Interviewer: The target is a thioesterase domain-containing protein from Eurotiales, and the binder is a 66-residue minibinder.

Target sequence: MSAHDTRENHRQRRSRGPSRPRSAGAAITLEKPFSMSHFYPVSFLTNIMSEYTIKPPARQMDEFEELVYEYTTRMGLGNEEHWDVDARSCNLRFESATRGPPAKVSFLIKVTPALSNYMGNLHGGCAATLVDVLSTTILLGVSEPGKFALGGVSRNLKLTYLRPVPTGTEARIVCELIHVGKRLALMRAEIQKAETGDVCVVGEHEKANTDPEINQRI

Starting binder: GEVEALEEMRQRALATGRPDLFIHVLMRFVRRAAEKTGDPEKKRALEEEYEKLAEELARLEEERRR

Predicted structure:
């Protein structure tokens, strides 16, 4: 019997609600002006435009962590336009990143029913999607023009499911950049139970660079 | 040169399924290049490219909030 993926993955969120009251949204009288003759700080644009869907850690982040965090936030996880995992449905939180070597990033989630299979454990396809998307954040963190700045495309995505992750579990997802060259990048990932450190899923994600061919000598 | 390559990447970023992410990535590269160059004409071109990227990002954020 071939079951389609879980029906939860095919259901769109109710996005047609009649109104979205903003309990913190008081009337705004003035917007800060931008000078067209000066650079806008990237962090300022990020703060104005970002919705706090992904929580940062309760500490100050260093510069590299802020970069990887901002890339994660801008993935728009759960915007309902594309296949992904809704960051709100698993309370996705950014934990840390280091430039390395090896470059690494770490996240926390709660395995909610929305992420679970009908047996009450993290769905294998959801785990694969999390590894796919989240391992790409550390790759973008070290990217350069001509070298994965556009995120690349997956060439291989392999997960090994070692232990179930029951609904209700707090899980940690750790992604490590193993190699990045001109044409290929390889990331490794683990999904762990956050309380114990037990490794439940291991993953490998290989991407091919899709940045435009550089015929110019800079 | 470098500005032409960044303009091509901007068009590619807009064609992705995550345009605001990749526009943001490019804004960081353009800003860094503009800060490092000693060539005033190149600096102005990069500042113009940054403004294009910033306008695109603002438009994308407004569309998401509707």

Where do they meet?

Designer: The site combines helical target residues, including Y71, R74, M75 and L140, with loops around P145, L150 and P212. Every structure, gain, loss and tie described here is computed rather than measured.

Interviewer: What is the verdict on binder substitutions E51A and L57A: tighter, looser or the same?

Designer: Tighter, by prediction. Both helix 3 residues lose marginal contacts, with target M36 and R74 respectively. The binder shifts, and its D20 gains a salt bridge to target R74, perhaps outweighing packing lost elsewhere. Both substitutions enter the best design so far, on which each trial builds.

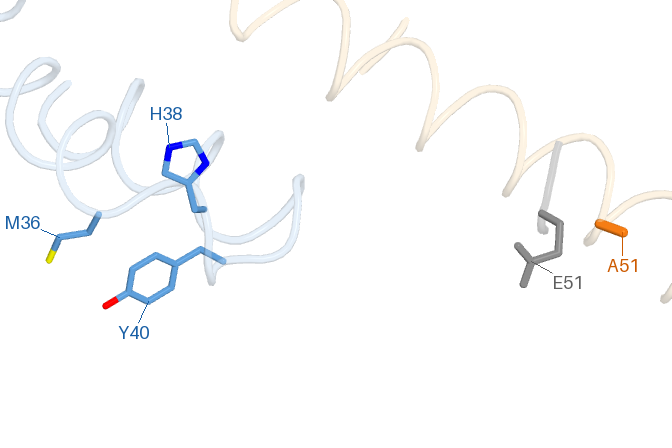
E51A near target M36, H38 and Y40, with the old side chain gray, the new orange and the target blue. Throughout, dashed lines are the polar contacts of just the one model drawn; a bond that most other predictions lack is treated as absent in the text.

Interviewer: Do L21W and E61T impair binding?

Designer: Yes, predicted binding falls sharply, and no reliable pose emerges. Binder L21, in helix 2, nestles among target Y71, R74, M75 and L140, while binder E61 has no stable contact. Tryptophan may be too bulky, though the pair cannot be separated.

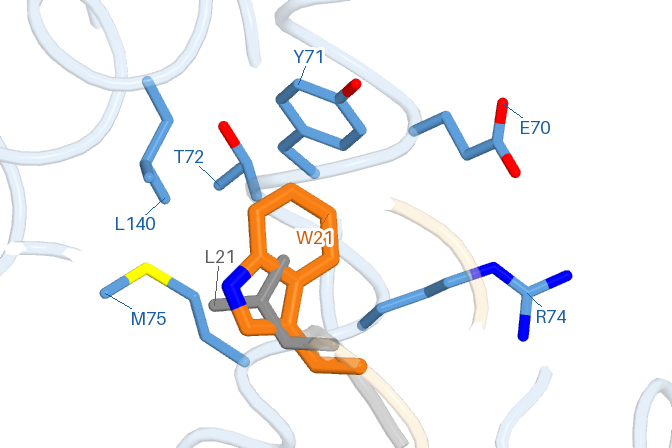
L21W overlaid on the earlier pose, among target Y71, R74, M75 and L140.

Interviewer: How does R12I affect recognition of the target?

Designer: Predicted recognition suffers badly. Isoleucine preserves this helix 1 position's packing against target L150 and P212, but cannot replace arginine's hydrogen bond to the target's T210 backbone. That bond probably matters.

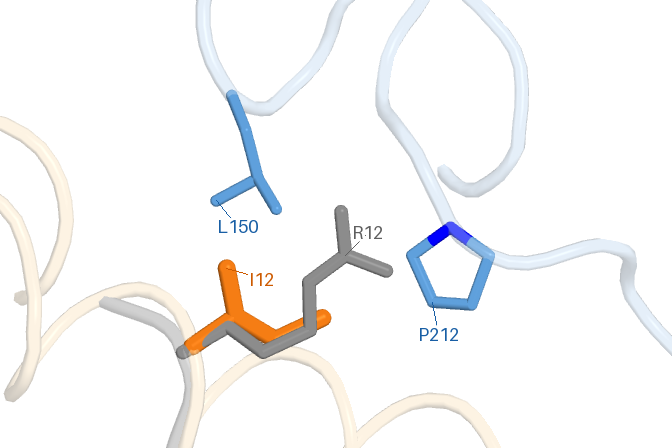
R12I beside target L150 and P212.

Interviewer: Tighter, looser or the same with R65G?

Designer: About the same in the model, so it is not kept. This position at the end of helix 3 merely trades glancing contacts with target L45 and M49 for others with R14 and S15.

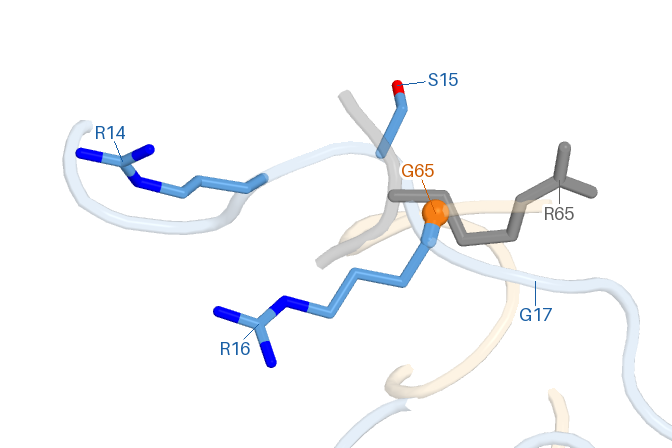
R65G near target R14 and S15.

Interviewer: Do H24Q and F29L weaken binding?

Designer: Yes, greatly, the prediction says, and the pose changes. In helix 2, Q24 retains a hydrogen bond to target R74. However, binder F29 lies against target S143, E144, P145 and A149, whereas leucine only grazes P145. Losing that ring is a plausible cause, though not isolated.

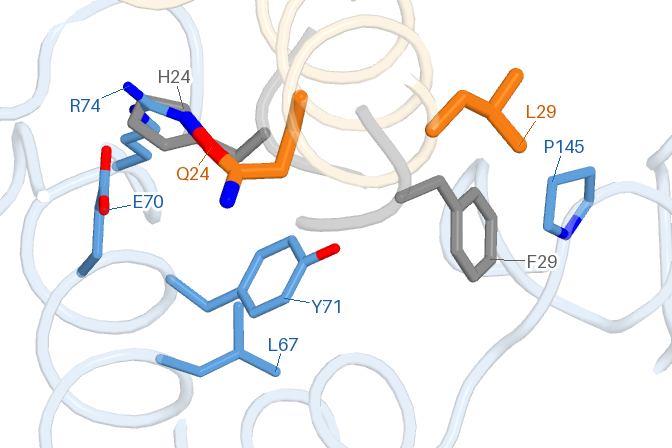
F29L and H24Q with target Y71, R74 and P145.

Interviewer: What do A5G and A13E do to recognition?

Designer: It is predicted to suffer severely, leaving no dependable pose. In helix 1, A5 rests on target I214 and A13 brushes target L150. Glycine could loosen the helix, or glutamate could put charge against a greasy surface.

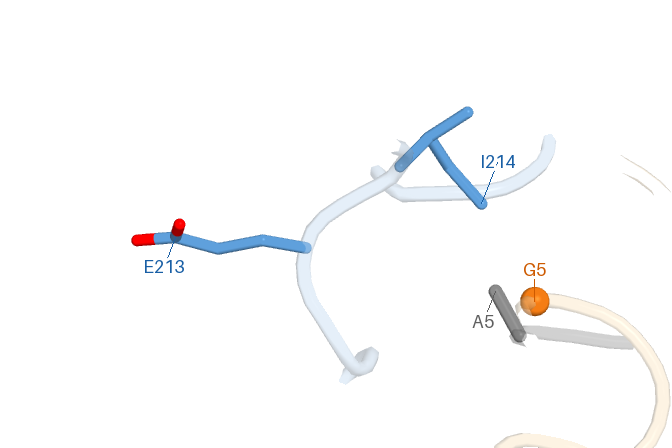
A5G overlaid on the earlier pose, near target E213 and I214.

Interviewer: Your verdict on M9F with R18E?

Designer: Computed binding is about the same, so neither stays. In a different pose, F9 keeps methionine's contacts with target L150, D211 and P212, adding P145, I214 and I218. Binder loop residue 18 trades a hydrogen bond to target M75's backbone for one to H82. The effects may cancel.

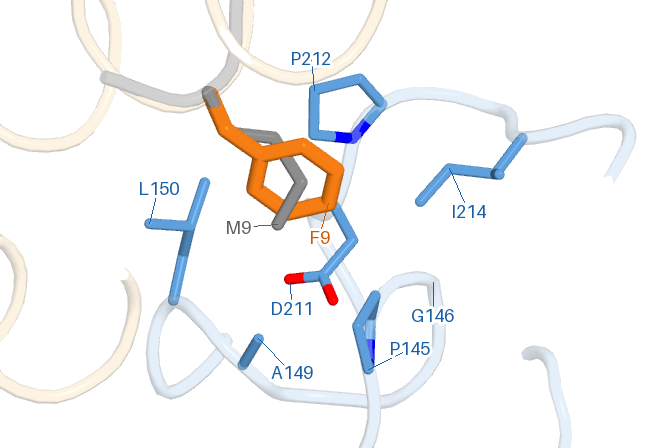
M9F among target P145, L150, P212 and I214.

Interviewer: Is binding impaired by A13Y and F29Y?

Designer: Yes, heavily in the model, which cannot place the binder reliably. Either tyrosine might crowd the target, the first near L150 and the second along the P145 loop.

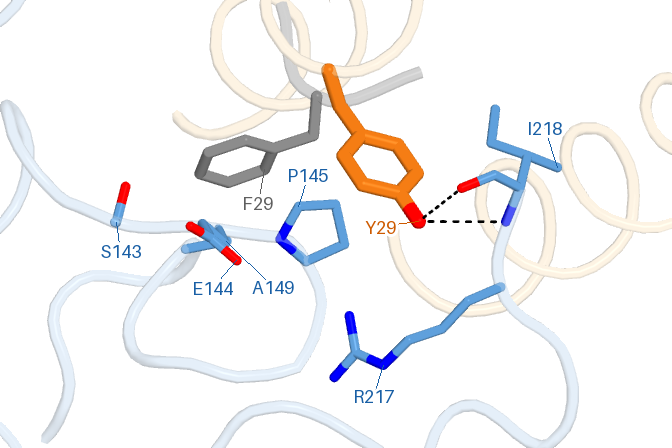
F29Y beside target S143, E144, P145 and A149.

Interviewer: Help me understand recognition with R18K and H24W.

Designer: It is predicted to suffer. Tryptophan spreads over target L67, E70, Y71 and R74, but histidine's hydrogen bond to R74 disappears, as does arginine's to target M75. Binder D20 also loses its salt bridge. Extra packing apparently fails to compensate.

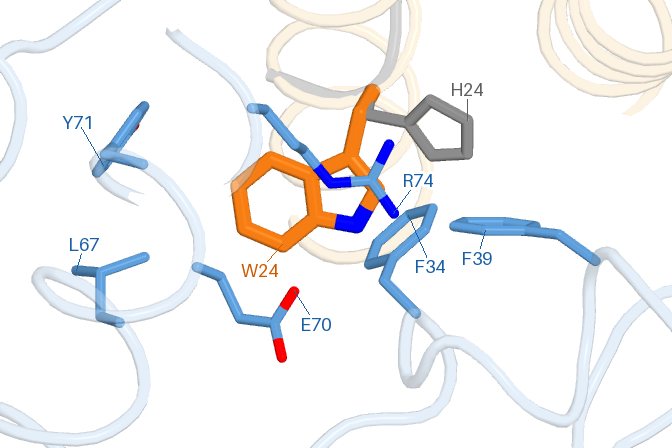
H24W among target L67, E70, Y71 and R74.

Interviewer: Which way do H24D and K42E move binding?

Designer: Much looser, by prediction, with no trustworthy pose. Binder K42, in helix 3, only skims target I218, while binder H24 hydrogen-bonds to target R74. Aspartate might be repelled by nearby target E70, but the cause is unresolved.

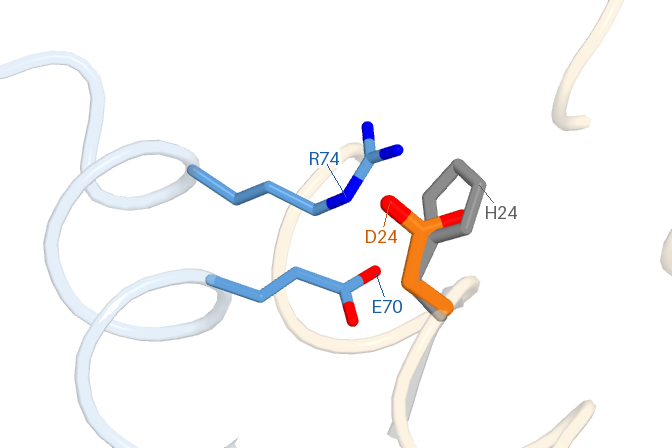
H24D overlaid on the earlier pose, near target E70 and R74.

Interviewer: Does E61L hurt binding?

Designer: Yes, modelled binding weakens. Glutamate has no steady partner and leucine hardly reaches target I48, so local contacts explain little. The accompanying shift may matter more: binder D20 and H24 lose their polar bonds to target R74.

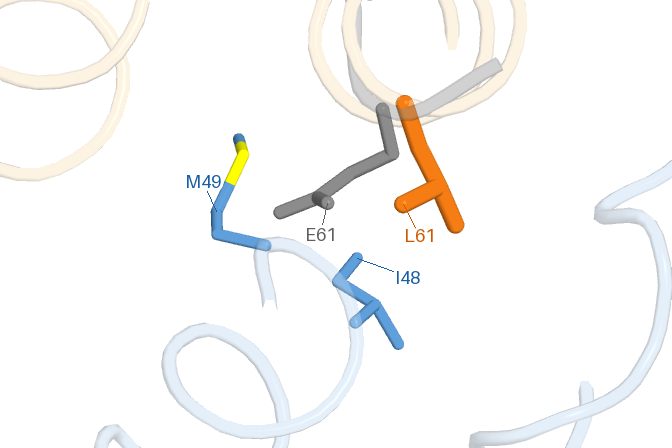
E61L near target I48 and M49.

Interviewer: How does recognition respond to R12H?

Designer: It drops steeply in the prediction, and the pose becomes uncertain. Histidine is probably too short to reach the target's T210 backbone while lying along L150 and P212, as arginine does.

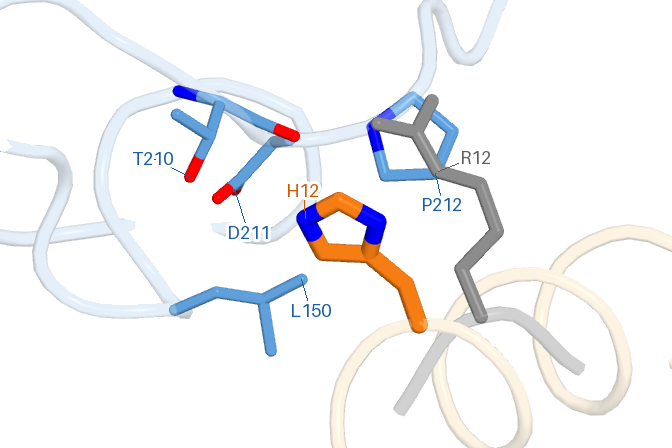
R12H with target L150, T210 and P212.

Interviewer: F22L with F29Y: tighter, looser or unchanged?

Designer: Far looser, as computed. In helix 2, residue 22 keeps target L150 but loses L140 and G151, while residue 29 retains only target P145. Binder R32 also loses its salt bridge to target E144. Either substitution could be responsible.

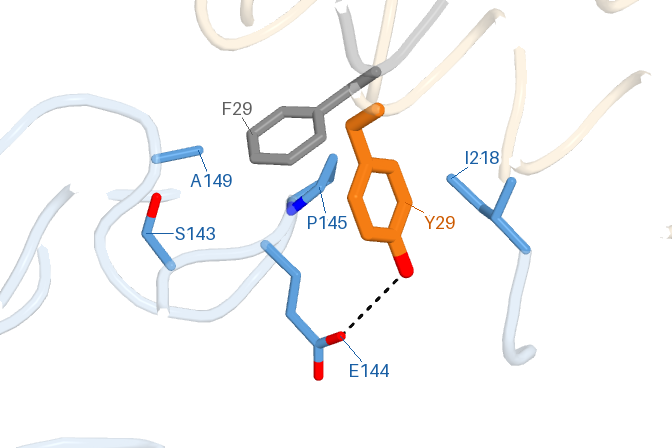
F29Y near target S143, E144, P145 and A149.

Interviewer: Does F29H impair binding?

Designer: No, predicted binding improves, and H29 is carried forward. Histidine still presses against target P145 and adds hydrogen bonds to S143, including its backbone. A compact polar ring seems to suit this loop, even though binder R32's salt bridge is lost.

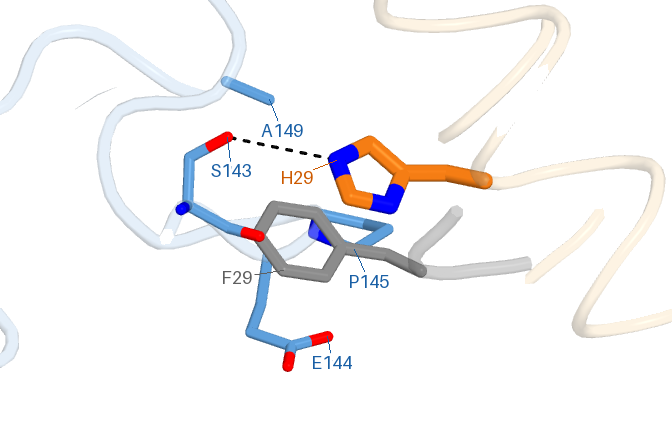
F29H beside target S143, E144, P145 and A149.

Interviewer: What happens to recognition with E2L and E7R?

Designer: It improves in the model, and both join the best design so far. In helix 1, leucine keeps glutamate's contact with target I214 and adds P145, while position 7 has no steady partner either way. Nonpolar packing is the likelier explanation, but neither substitution is tested alone.

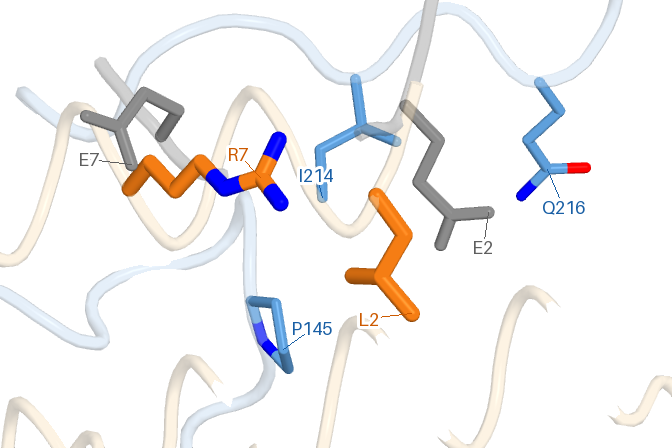
E2L and E7R with target P145, I214 and Q216.

Interviewer: And the verdict on A5L with H29Q?

Designer: Looser, by prediction. Glutamine still hydrogen-bonds to target S143, and leucine extends beyond target I214 to P145, G146 and P212. Yet the binder shifts, its D20 loses the salt bridge, and its L21 leaves target Y71 and L140. Those losses may outweigh the local gains.

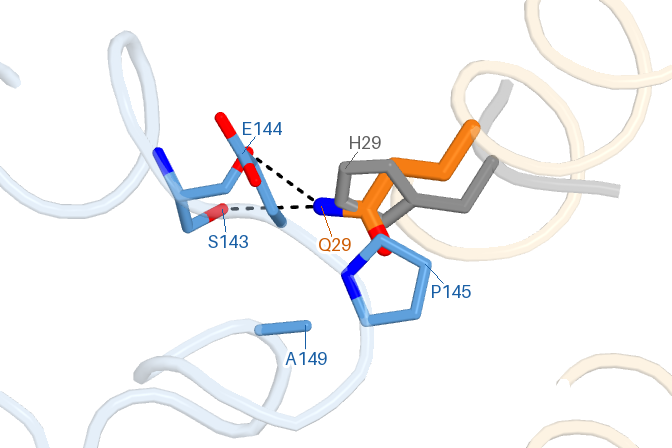
H29Q beside target S143, E144 and P145.

Interviewer: Do M27L and R64Y compromise binding?

Designer: No, predicted binding is essentially intact, though neither is adopted. Both positions previously lack stable contacts. Now binder L27 grazes target L45 and binder Y64 leans on target I48, apparently too peripheral to help.

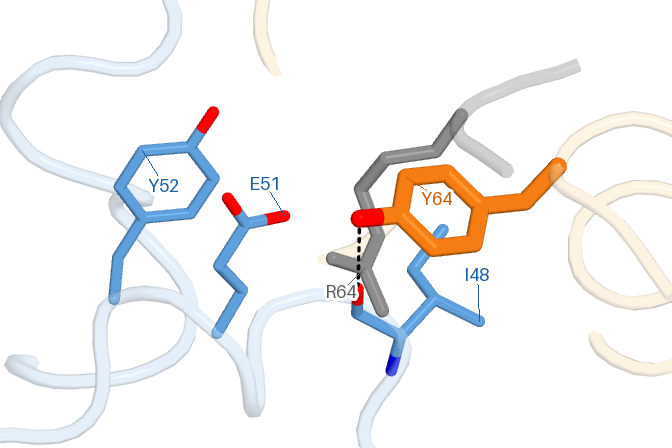
R64Y near target I48, E51 and Y52.

Interviewer: How is recognition affected by M9L and R32E?

Designer: It is expected to suffer, so both are dropped. Leucine keeps target L150, D211 and P212 but loses methionine's reach to P145. Binder residue 32 has no steady contact either way, although reversing its charge could contribute.

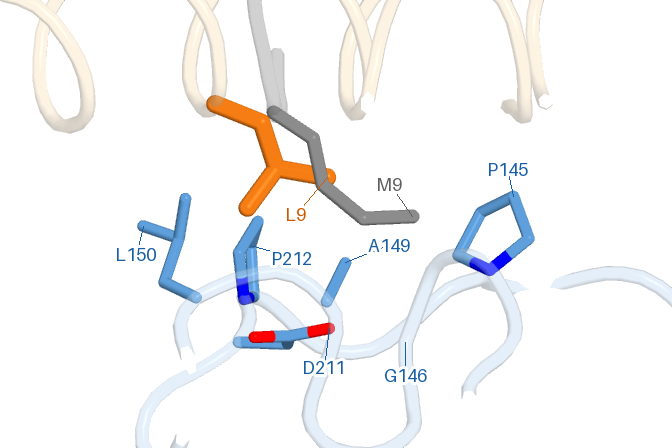
M9L among target P145, L150, D211 and P212.

Interviewer: Which design is best overall?

Designer: The one carrying E2L, E7R, F29H, E51A and L57A. It is predicted to bind far better than the start, with a confidently modelled interface.

Its sequence: GLVEALREMRQRALATGRPDLFIHVLMRHVRRAAEKTGDPEKKRALEEEYAKLAEEAARLEEERRR

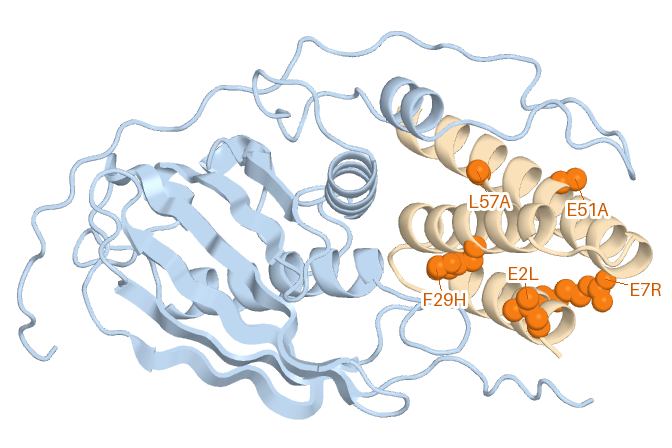
The final complex, with the target pale blue, the binder pale orange and the substituted side chains as orange spheres.

Interviewer: What does this target want from a binder?

Designer: The predictions favor arginine at binder position 12, reaching the target's T210 backbone, and histidine at 29, meeting target S143 and P145. Single substitutions support both.

Less directly, they favor leucine at binder position 21 against target Y71 and L140, phenylalanine at 22 against target L140 and L150, and nonpolar side chains at 2 and 9 that reach target P145. They also favor keeping binder D20 and H24 bonded to target R74, since every trial seen to break that salt bridge fares worse.

They argue against shortening binder R12 and, from paired substitutions only, against tryptophan at 21 and leucine or tyrosine at 29. Above all, avoid adding bulk that gains local packing at the cost of these anchors.